A proline in one of the target's loops sits at the heart of this site, where the nanobody covers it with framework side chains. Beside it runs a strand surface that mixes hydrophobic residues with aspartates and an arginine. The target is a TonB C-terminal domain-containing protein from an unclassified Sphingobium, possibly just one domain of it. All structures here are computed, and each rise or fall in binding is a prediction that no measurement has checked.

Target sequence: MMKSKAIALSLWCCIFAGTAQAQQSVMDDYPPQALRDGREGTTEFRLLISTLGGVDDCIITASSGHDDLDEATCNRLKRRARFTPAKDAQGTPIPDTYSGHFTWRIAR

Starting nanobody (VHH): EVQLVESGGGLVQTGDSLRLSCAASGSLSSDWIMAWFRQAPGKQRELVARVLRDGEKYYADFAKVRFTISRDTAKQTVYLQMSSLRPEDTAVYYCAVFSGGSDYWGQGTQVTVSS

Predicted structure:
């Protein structure tokens, strides 16, 4: 059985770094206590991607060391991330996974 | 190299229960995820539930009350206990295993719930 390789990330994918709009949305999503404490870190995750390109589930695969940053990562991805759906050999959308990381940094 | 064998589907009546099983052969990474998906006629394949190796579970909203996912780590087997079945549960049910960056899918087992 041949399975189509997923294209989990497209030019339309909203997993961000580097734009002014992306920087503002990160600051909007930053957990307030972590921001006050100056806490930063990187969460590694694995997403279950629906046949519509949304995020059905987010699993933390390596903690940032801060539970609130980890929770904020998954909440942000469920709300904002969008993907081109994976397709099987017949061109029918199927679920897939995507692994990545997200780094919380406080702008200087 | 990982192969999945599903069982437990069939034709049942409204209100019945079924237990689906899926056994994975071959080596799985320690970060595996086991899941059940379903695809009803004319619909897209959708997540029913998933379970992590440590036993953490997640259910789609439609499944939370009537379905229970479980696993046997030693047998590399995932189960779906379906209770109070309704005609809208009629679908092909697929086992999936996500291990080491690879996705493995079963061939699917038909569940048909008659009125």
């Amino acid at each position: 059985m041949m399975k189509s390789k997923a294209i989990a990330l497209s030019l339309w994918c909203c997993i961000f770094a580097g734009t002014a709009q992306a920087q503002q949305s990160v600051m909007d999503d930053y957990p307030p206590q972590a921001l006050r404490d100056g806490r930063e870190g990187t969460t590694e995750f694995r997403l279950l991607i629906s046949t519509l390109g949304g995020v059905d589930d987010c699993i933390i695969t390596a903690s940032s060391g801060h539970d609130d940053l980890d929770e904020a990562t998954c909440n942000r991805l469920k709300r904002r991330a969008r993907f081109t759906p994976a397709k099987d050999a017949q061109g029918t959308p199927i679920p897939d996974t995507y692994s990545g990381h997200f780094t919380w940094r406080i702008a200087r | 190299e990982v192969q999945l064998v599903e069982s437990g589907g069939g034709l049942v009546q409204t209100g019945d229960s079924l237990r689906l099983s899926c056994a994975a052969s071959g080596s799985l990474s320690s970060d595996w995820i086991m899941a059940w998906f379903r695809q009803a006629p004319g619909k897209q394949r959708e997540l029913v539930a998933r379970v992590l190796r440590d036993g953490e579970k997640y259910y789609a909203d439609f499944a939370k009350v009537r379905f229970t996912i479980s696993r046997d780590t030693a047998k590399q087997t995932v189960y779906l206990q379906m209770s109070s079945l309704r005609p809208e549960d009629t679908a092909v049910y697929y086992c999936a295993v996500f291990s080491g960056g690879s996705d493995y899918w079963g061939q699917g087992t038909q569940v048909t719930v008659s009125s």

Numbering runs sequentially along each chain and follows no antibody scheme. The proline is target P95, covered by binder F37, R45 and W105. Binder I33, L47, R50, L52 and F98 spread over target R46, L48, I59 and T97, while binder Y58 meets target D56 and D57. Each round mutates the current lead, which is initially the starting nanobody.

## Round 1: F98L

F98L in CDR3 scores far below the current lead. The binder's phenylalanine lies against target L48 and T97, whereas the leucine variant cannot be placed on the target reliably. Leucine is still hydrophobic, but it is smaller and branched, so the likely loss is the broad, flat face that spans these residues.

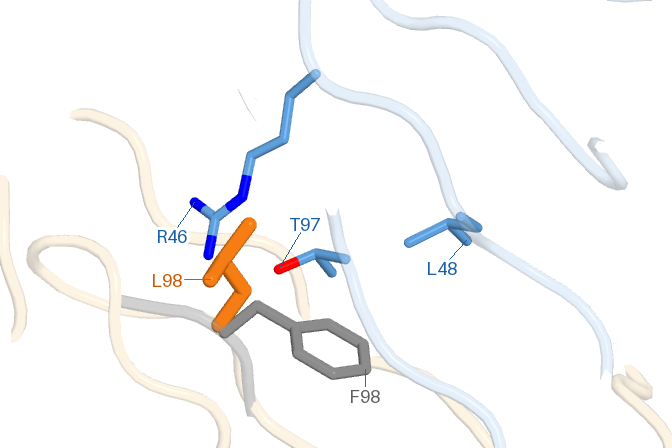
F98L overlaid on the earlier pose near target R46, L48 and T97, with the old side chain gray, the new one orange and target residues blue. In every panel, a dashed line is a polar contact in that particular model; the text goes by what most predictions agree on, which may be fewer bonds.

## Round 2: I33Y

With I33Y in CDR1, computed binding drops sharply. Binder I33 rests against target R46 and I59, a good setting for a compact hydrocarbon side chain. The tyrosine variant has no dependable bound model, and my inference is that a long ring with a polar tip is too much for this space.

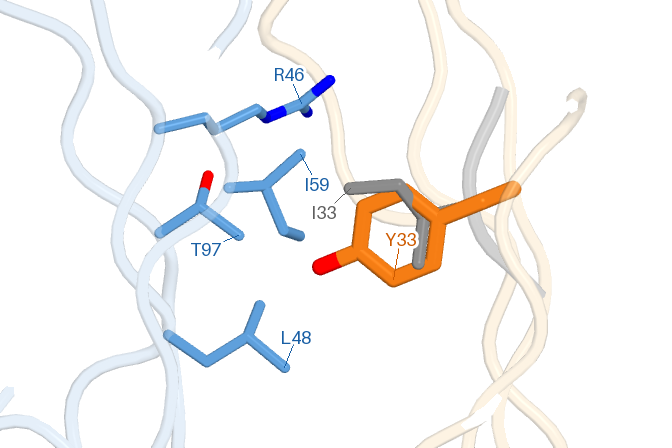
I33Y superimposed on the earlier pose, with target R46, L48, I59 and T97.

## Round 3: L52M, Y58F, F98G, D103A

Combining L52M, Y58F, F98G and D103A gives what is expected to be a much weaker binder. In the lead, L52 touches target I59, Y58 hydrogen bonds to the backbone of target D56, and D103 forms a salt bridge with target K3. The variant's placement is uncertain. It lacks the tyrosine hydroxyl, that charge and the entire F98 side chain. Round 1 makes F98G a natural suspect, but the mutations cannot be separated here.

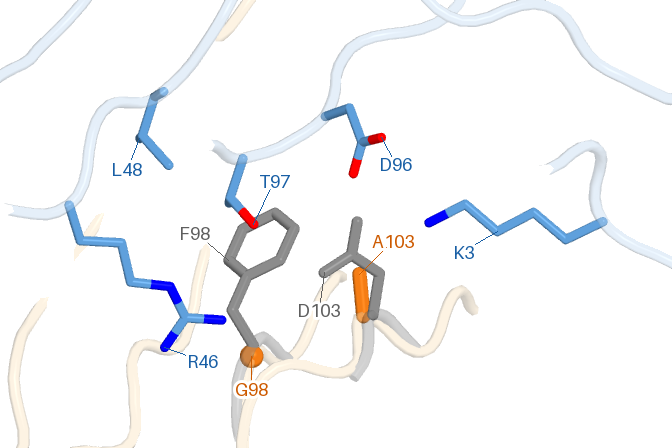
D103A and F98G laid over the earlier pose, beside target K3, R46, L48, D96 and T97.

## Round 4: R50Y

The modelled interface deteriorates badly with R50Y in CDR2. Arginine does double duty here: its long chain lies along target L48 and I59, and its charged tip pairs with target D57. Tyrosine could offer hydrophobic surface but cannot make the salt bridge, which may be why no convincing complex emerges.

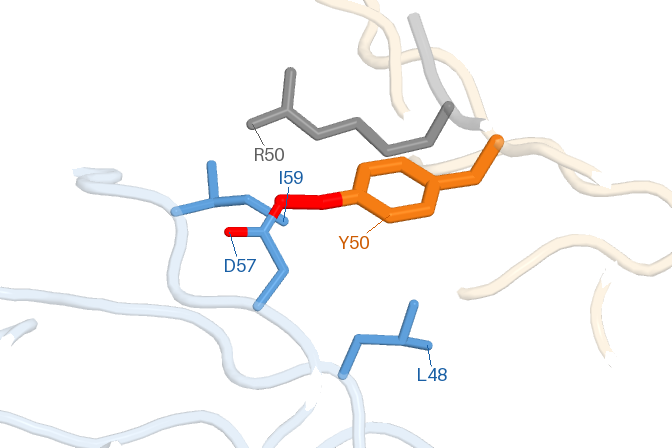
R50Y with target L48, D57 and I59.

## Round 5: D103T

D103T in CDR3 scores above the current lead. The aspartate has a salt bridge to target K3, but it also sits close to the negative charge of target D96. Threonine gives up the salt bridge and hydrogen bonds to D96 instead, and binder F98 now touches D96 too, lying against it and T97.

Replacing a repulsion with a hydrogen bond appears to be worth more than the lost charge pair. When you see a salt bridge, check what else its charges are near. D103T is carried forward.

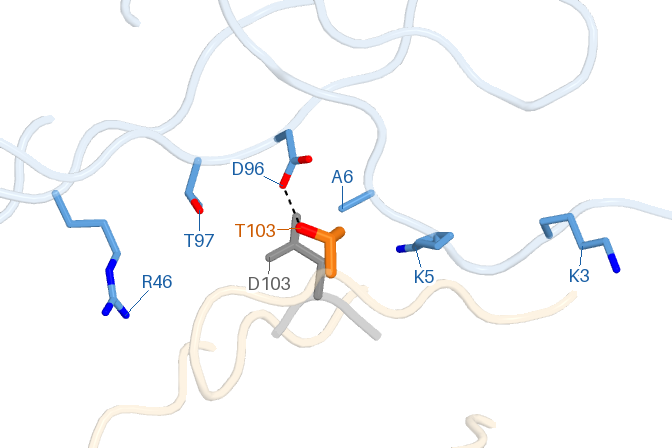
D103T among target K3, K5, A6, R46, D96 and T97.

## Round 6: R50W, F98Y, T103Q, Y104T

Computed binding goes far down when R50W, F98Y, T103Q and Y104T arrive together. Binder Y104 has no consistent target contact, but the other positions do. Tryptophan cannot reproduce the R50 salt bridge to target D57, and the side chains at 98 and 103 that meet target D96 both change. With no trustworthy pose for the variant, the blame stays shared.

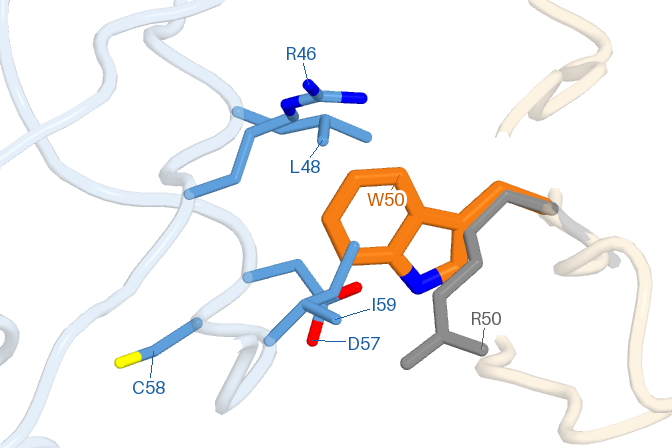
R50W placed on the earlier pose, with target R46, L48, D57, C58 and I59.

## Round 7: Y58W

Y58W in CDR2 is expected to be a weaker binder than the current lead. Tyrosine leans on target D57 and hydrogen bonds to the backbone of target D56. Tryptophan keeps the D57 contact but loses the hydrogen bond. This suggests that a ring preserves part of the fit, while the tyrosine hydroxyl supplies something the indole does not.

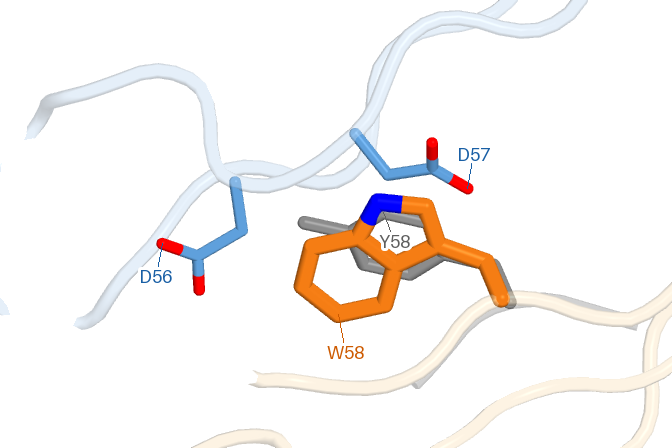
Y58W next to target D56 and D57.

## Round 8: F98Y

On its own, F98Y scores far below the current lead. Phenylalanine contacts target D96 and T97, while tyrosine contacts L48 and T97, much as F98 does in the starting design. That shift alone hardly explains so large a drop. The added hydroxyl may be awkward to accommodate, and together with leucine's result it suggests a position fussy about both shape and polarity.

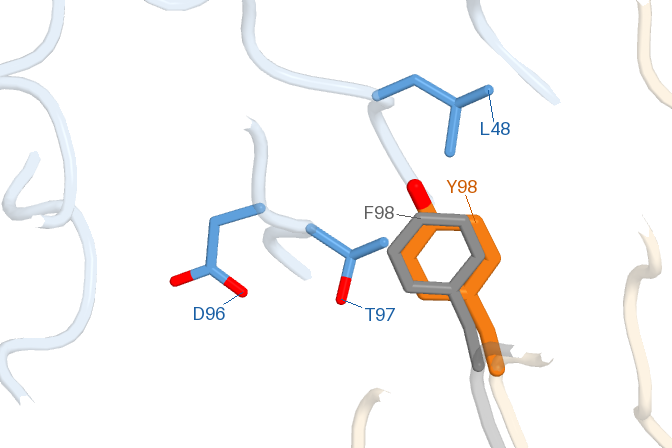
F98Y with target L48, D96 and T97.

## Round 9: L28I, D54N, S99G, T103D

The set L28I, D54N, S99G and T103D makes the modelled interface much worse. Binder L28, D54 and S99 have no lasting hold on the target, whereas T103 hydrogen bonds to target D96. Restoring aspartate presumably revives the repulsion there. However, the starting design has D103 and still adopts a defined pose, which this variant does not, so the other mutations may contribute, perhaps through loop shape.

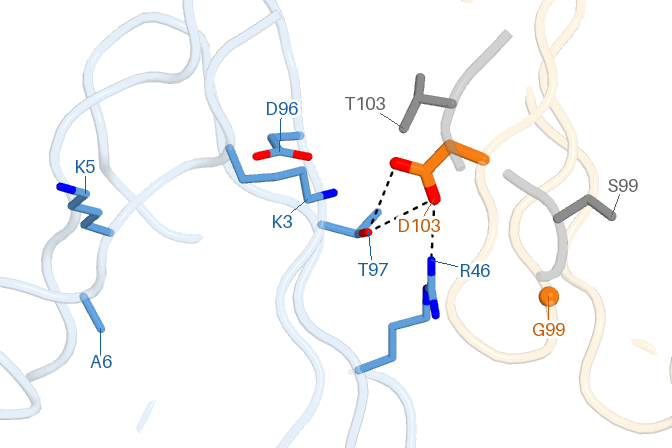
T103D and S99G near target K3, K5, A6, R46, D96 and T97.

## Round 10: D31N, L52Y, Y58V, T103P

A much weaker binder is predicted for D31N, L52Y, Y58V and T103P. In the current lead, D31 in CDR1 holds target R46 through a salt bridge and a backbone hydrogen bond, and asparagine removes the charge. Tyrosine adds bulk beside target I59, valine lacks the reach of Y58 toward target D56, and proline has no donor for target D96. Any of these could account for the lack of a settled binding mode.

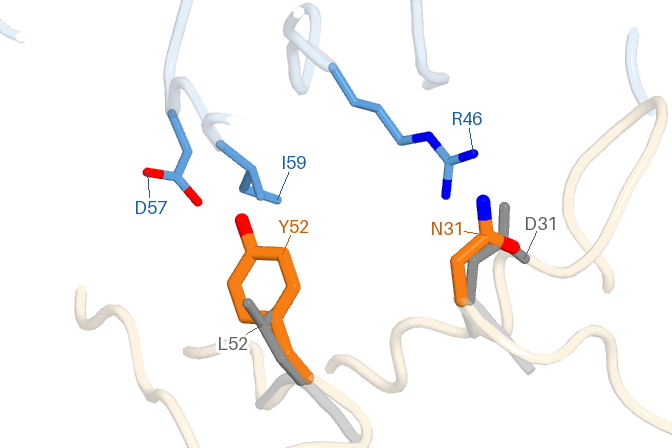
D31N and L52Y mapped onto the earlier pose, with target R46, D57 and I59.

## Round 11: T103Y

T103Y sends computed binding steeply down. Threonine's hydrogen bond to target D96 gives way to a complex too uncertain to interpret. Both side chains carry a hydroxyl, but tyrosine holds it much farther from the backbone, so the position probably needs a donor that is also small.

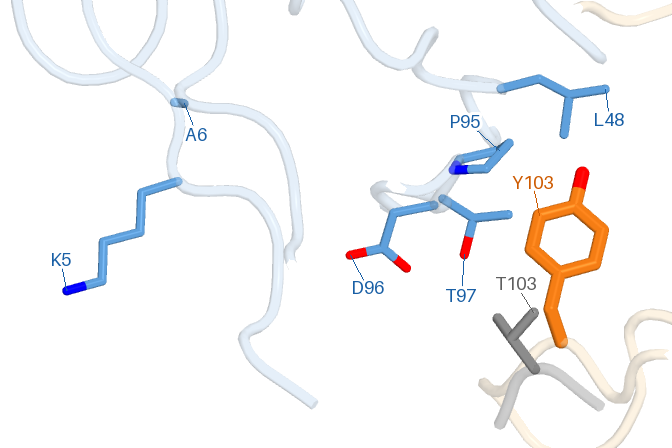
T103Y amid target K5, A6, L48, P95, D96 and T97.

## Round 12: D31Y

The modelled interface deteriorates severely with D31Y. Aspartate complements the positive charge of target R46, while the tyrosine variant finds no reliable placement. Aromatic rings can stack against arginine, but here that seems a poor substitute for a short acidic side chain.

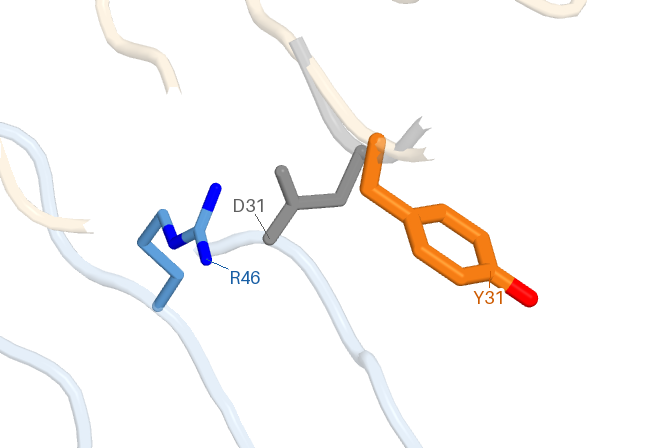
D31Y overlaid on the earlier pose beside target R46.

## Round 13: S30D, W32D, E56D, G101R

Computed binding goes up with S30D, W32D, E56D and G101R. Binder positions 30 and 32 in CDR1 and 56 in CDR2 make no persistent target contact before or after. In CDR3, G101 has none either, but R101 gains a backbone hydrogen bond with target K3.

That bond is a plausible contributor, and since both residues are positive, it is no charge pairing. The new CDR1 aspartates might also help at a distance, as they flank binder D31 and its partner, target R46. No mutation is isolated, so the credit belongs to the group, and all four join the current lead.

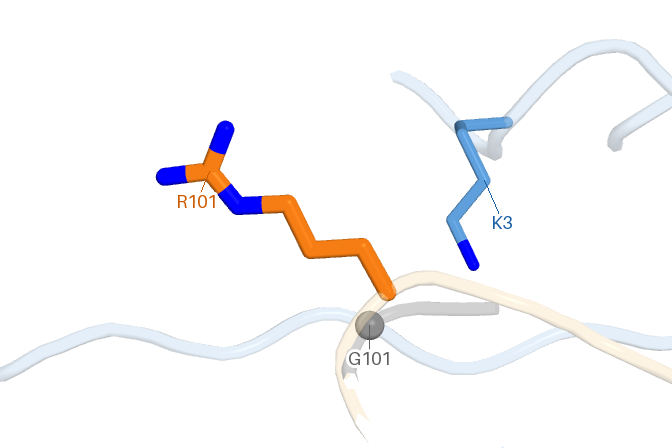
G101R beside target K3.

## Round 14: Y58Q

Y58Q scores well below the current lead, a large loss. Binder Y58 now rests against both target D56 and D57 and retains its hydrogen bond to the D56 backbone. Glutamine can donate hydrogen bonds, yet the variant has no clear docked position. Read alongside tryptophan, this suggests that the site wants a ring and a well-placed donor together.

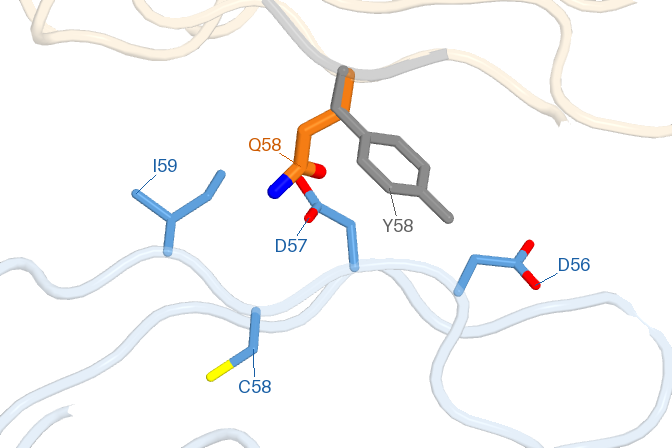
Y58Q superimposed on the earlier pose, with target D56, D57, C58 and I59.

## Round 15: D31V, R50G, R101T, T103D

Together, D31V, R50G, R101T and T103D are expected to weaken binding greatly. Valine and glycine cannot form the salt bridges to target R46 and D57. R101T alters the residue bonded to target K3, and T103D puts an acid where threonine meets target D96 and, in this lead, M1. The variant cannot be modelled on the target with confidence, and no single loss can be singled out.

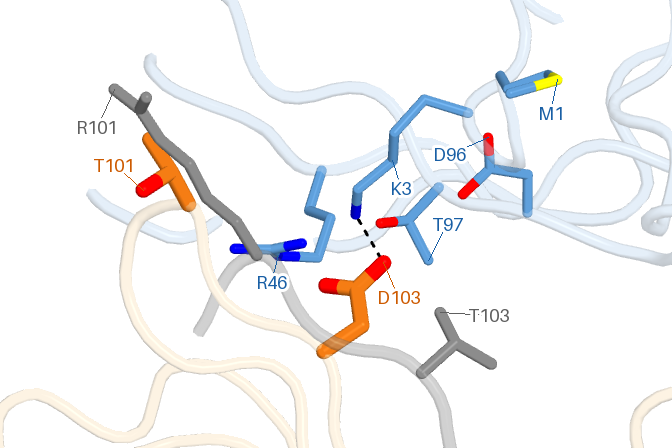
T103D and R101T with target M1, K3, R46, D96 and T97.

## Round 16: S102N

S102N in CDR3 leaves computed binding essentially unchanged. Serine only grazes target K3, and asparagine makes no regular contact, so little seems to be at stake in this swap. The current lead keeps its serine.

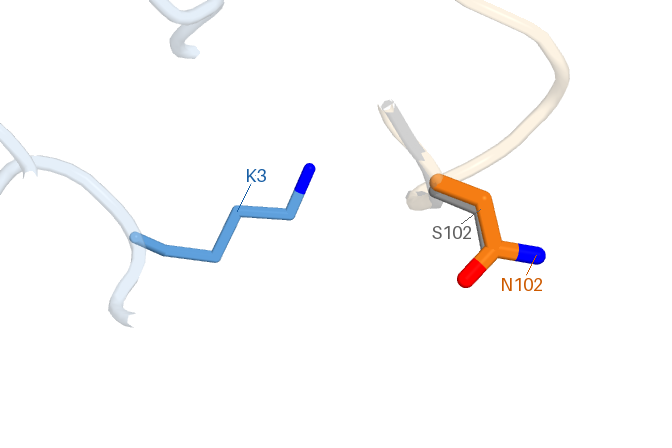
S102N near target K3.

## The best design and what the target wants

The best design is the lead from round 13, carrying S30D, W32D, E56D, G101R and D103T. It scores far above the starting nanobody, and its interface is predicted with confidence.

Final sequence: EVQLVESGGGLVQTGDSLRLSCAASGSLSDDDIMAWFRQAPGKQRELVARVLRDGDKYYADFAKVRFTISRDTAKQTVYLQMSSLRPEDTAVYYCAVFSGRSTYWGQGTQVTVSS

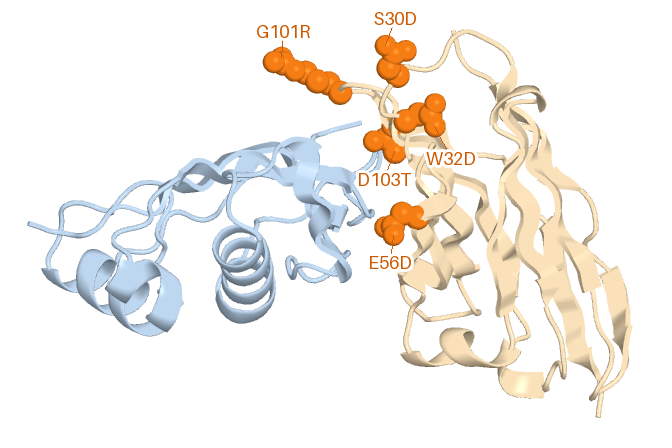
The final complex, with the target pale blue, the binder pale orange and side chains that differ from the start as orange spheres.

The predictions favor a binder that answers the target's charges closely: an acid at 31 for target R46, arginine at 50 to cross target L48 and I59 and reach D57, and a small neutral donor such as threonine at 103 for target D96. They also favor compact I33 against target R46 and I59, phenylalanine at 98 over target D96 and T97, and tyrosine at 58 against target D56 and D57.

Binder R101 and the aspartates at 30, 32 and 56 are supported only as a set, and L52, beside target I59, is never changed alone. The framework contacts are untested but persist from start to finish: F37, R45 and W105 on target P95, L47 on target L48, and Q44 on target T51.

On these predictions, avoid an acid facing target D96, bulky rings at binder 31, 33, 50 or 103, and seemingly conservative replacements for F98 or Y58.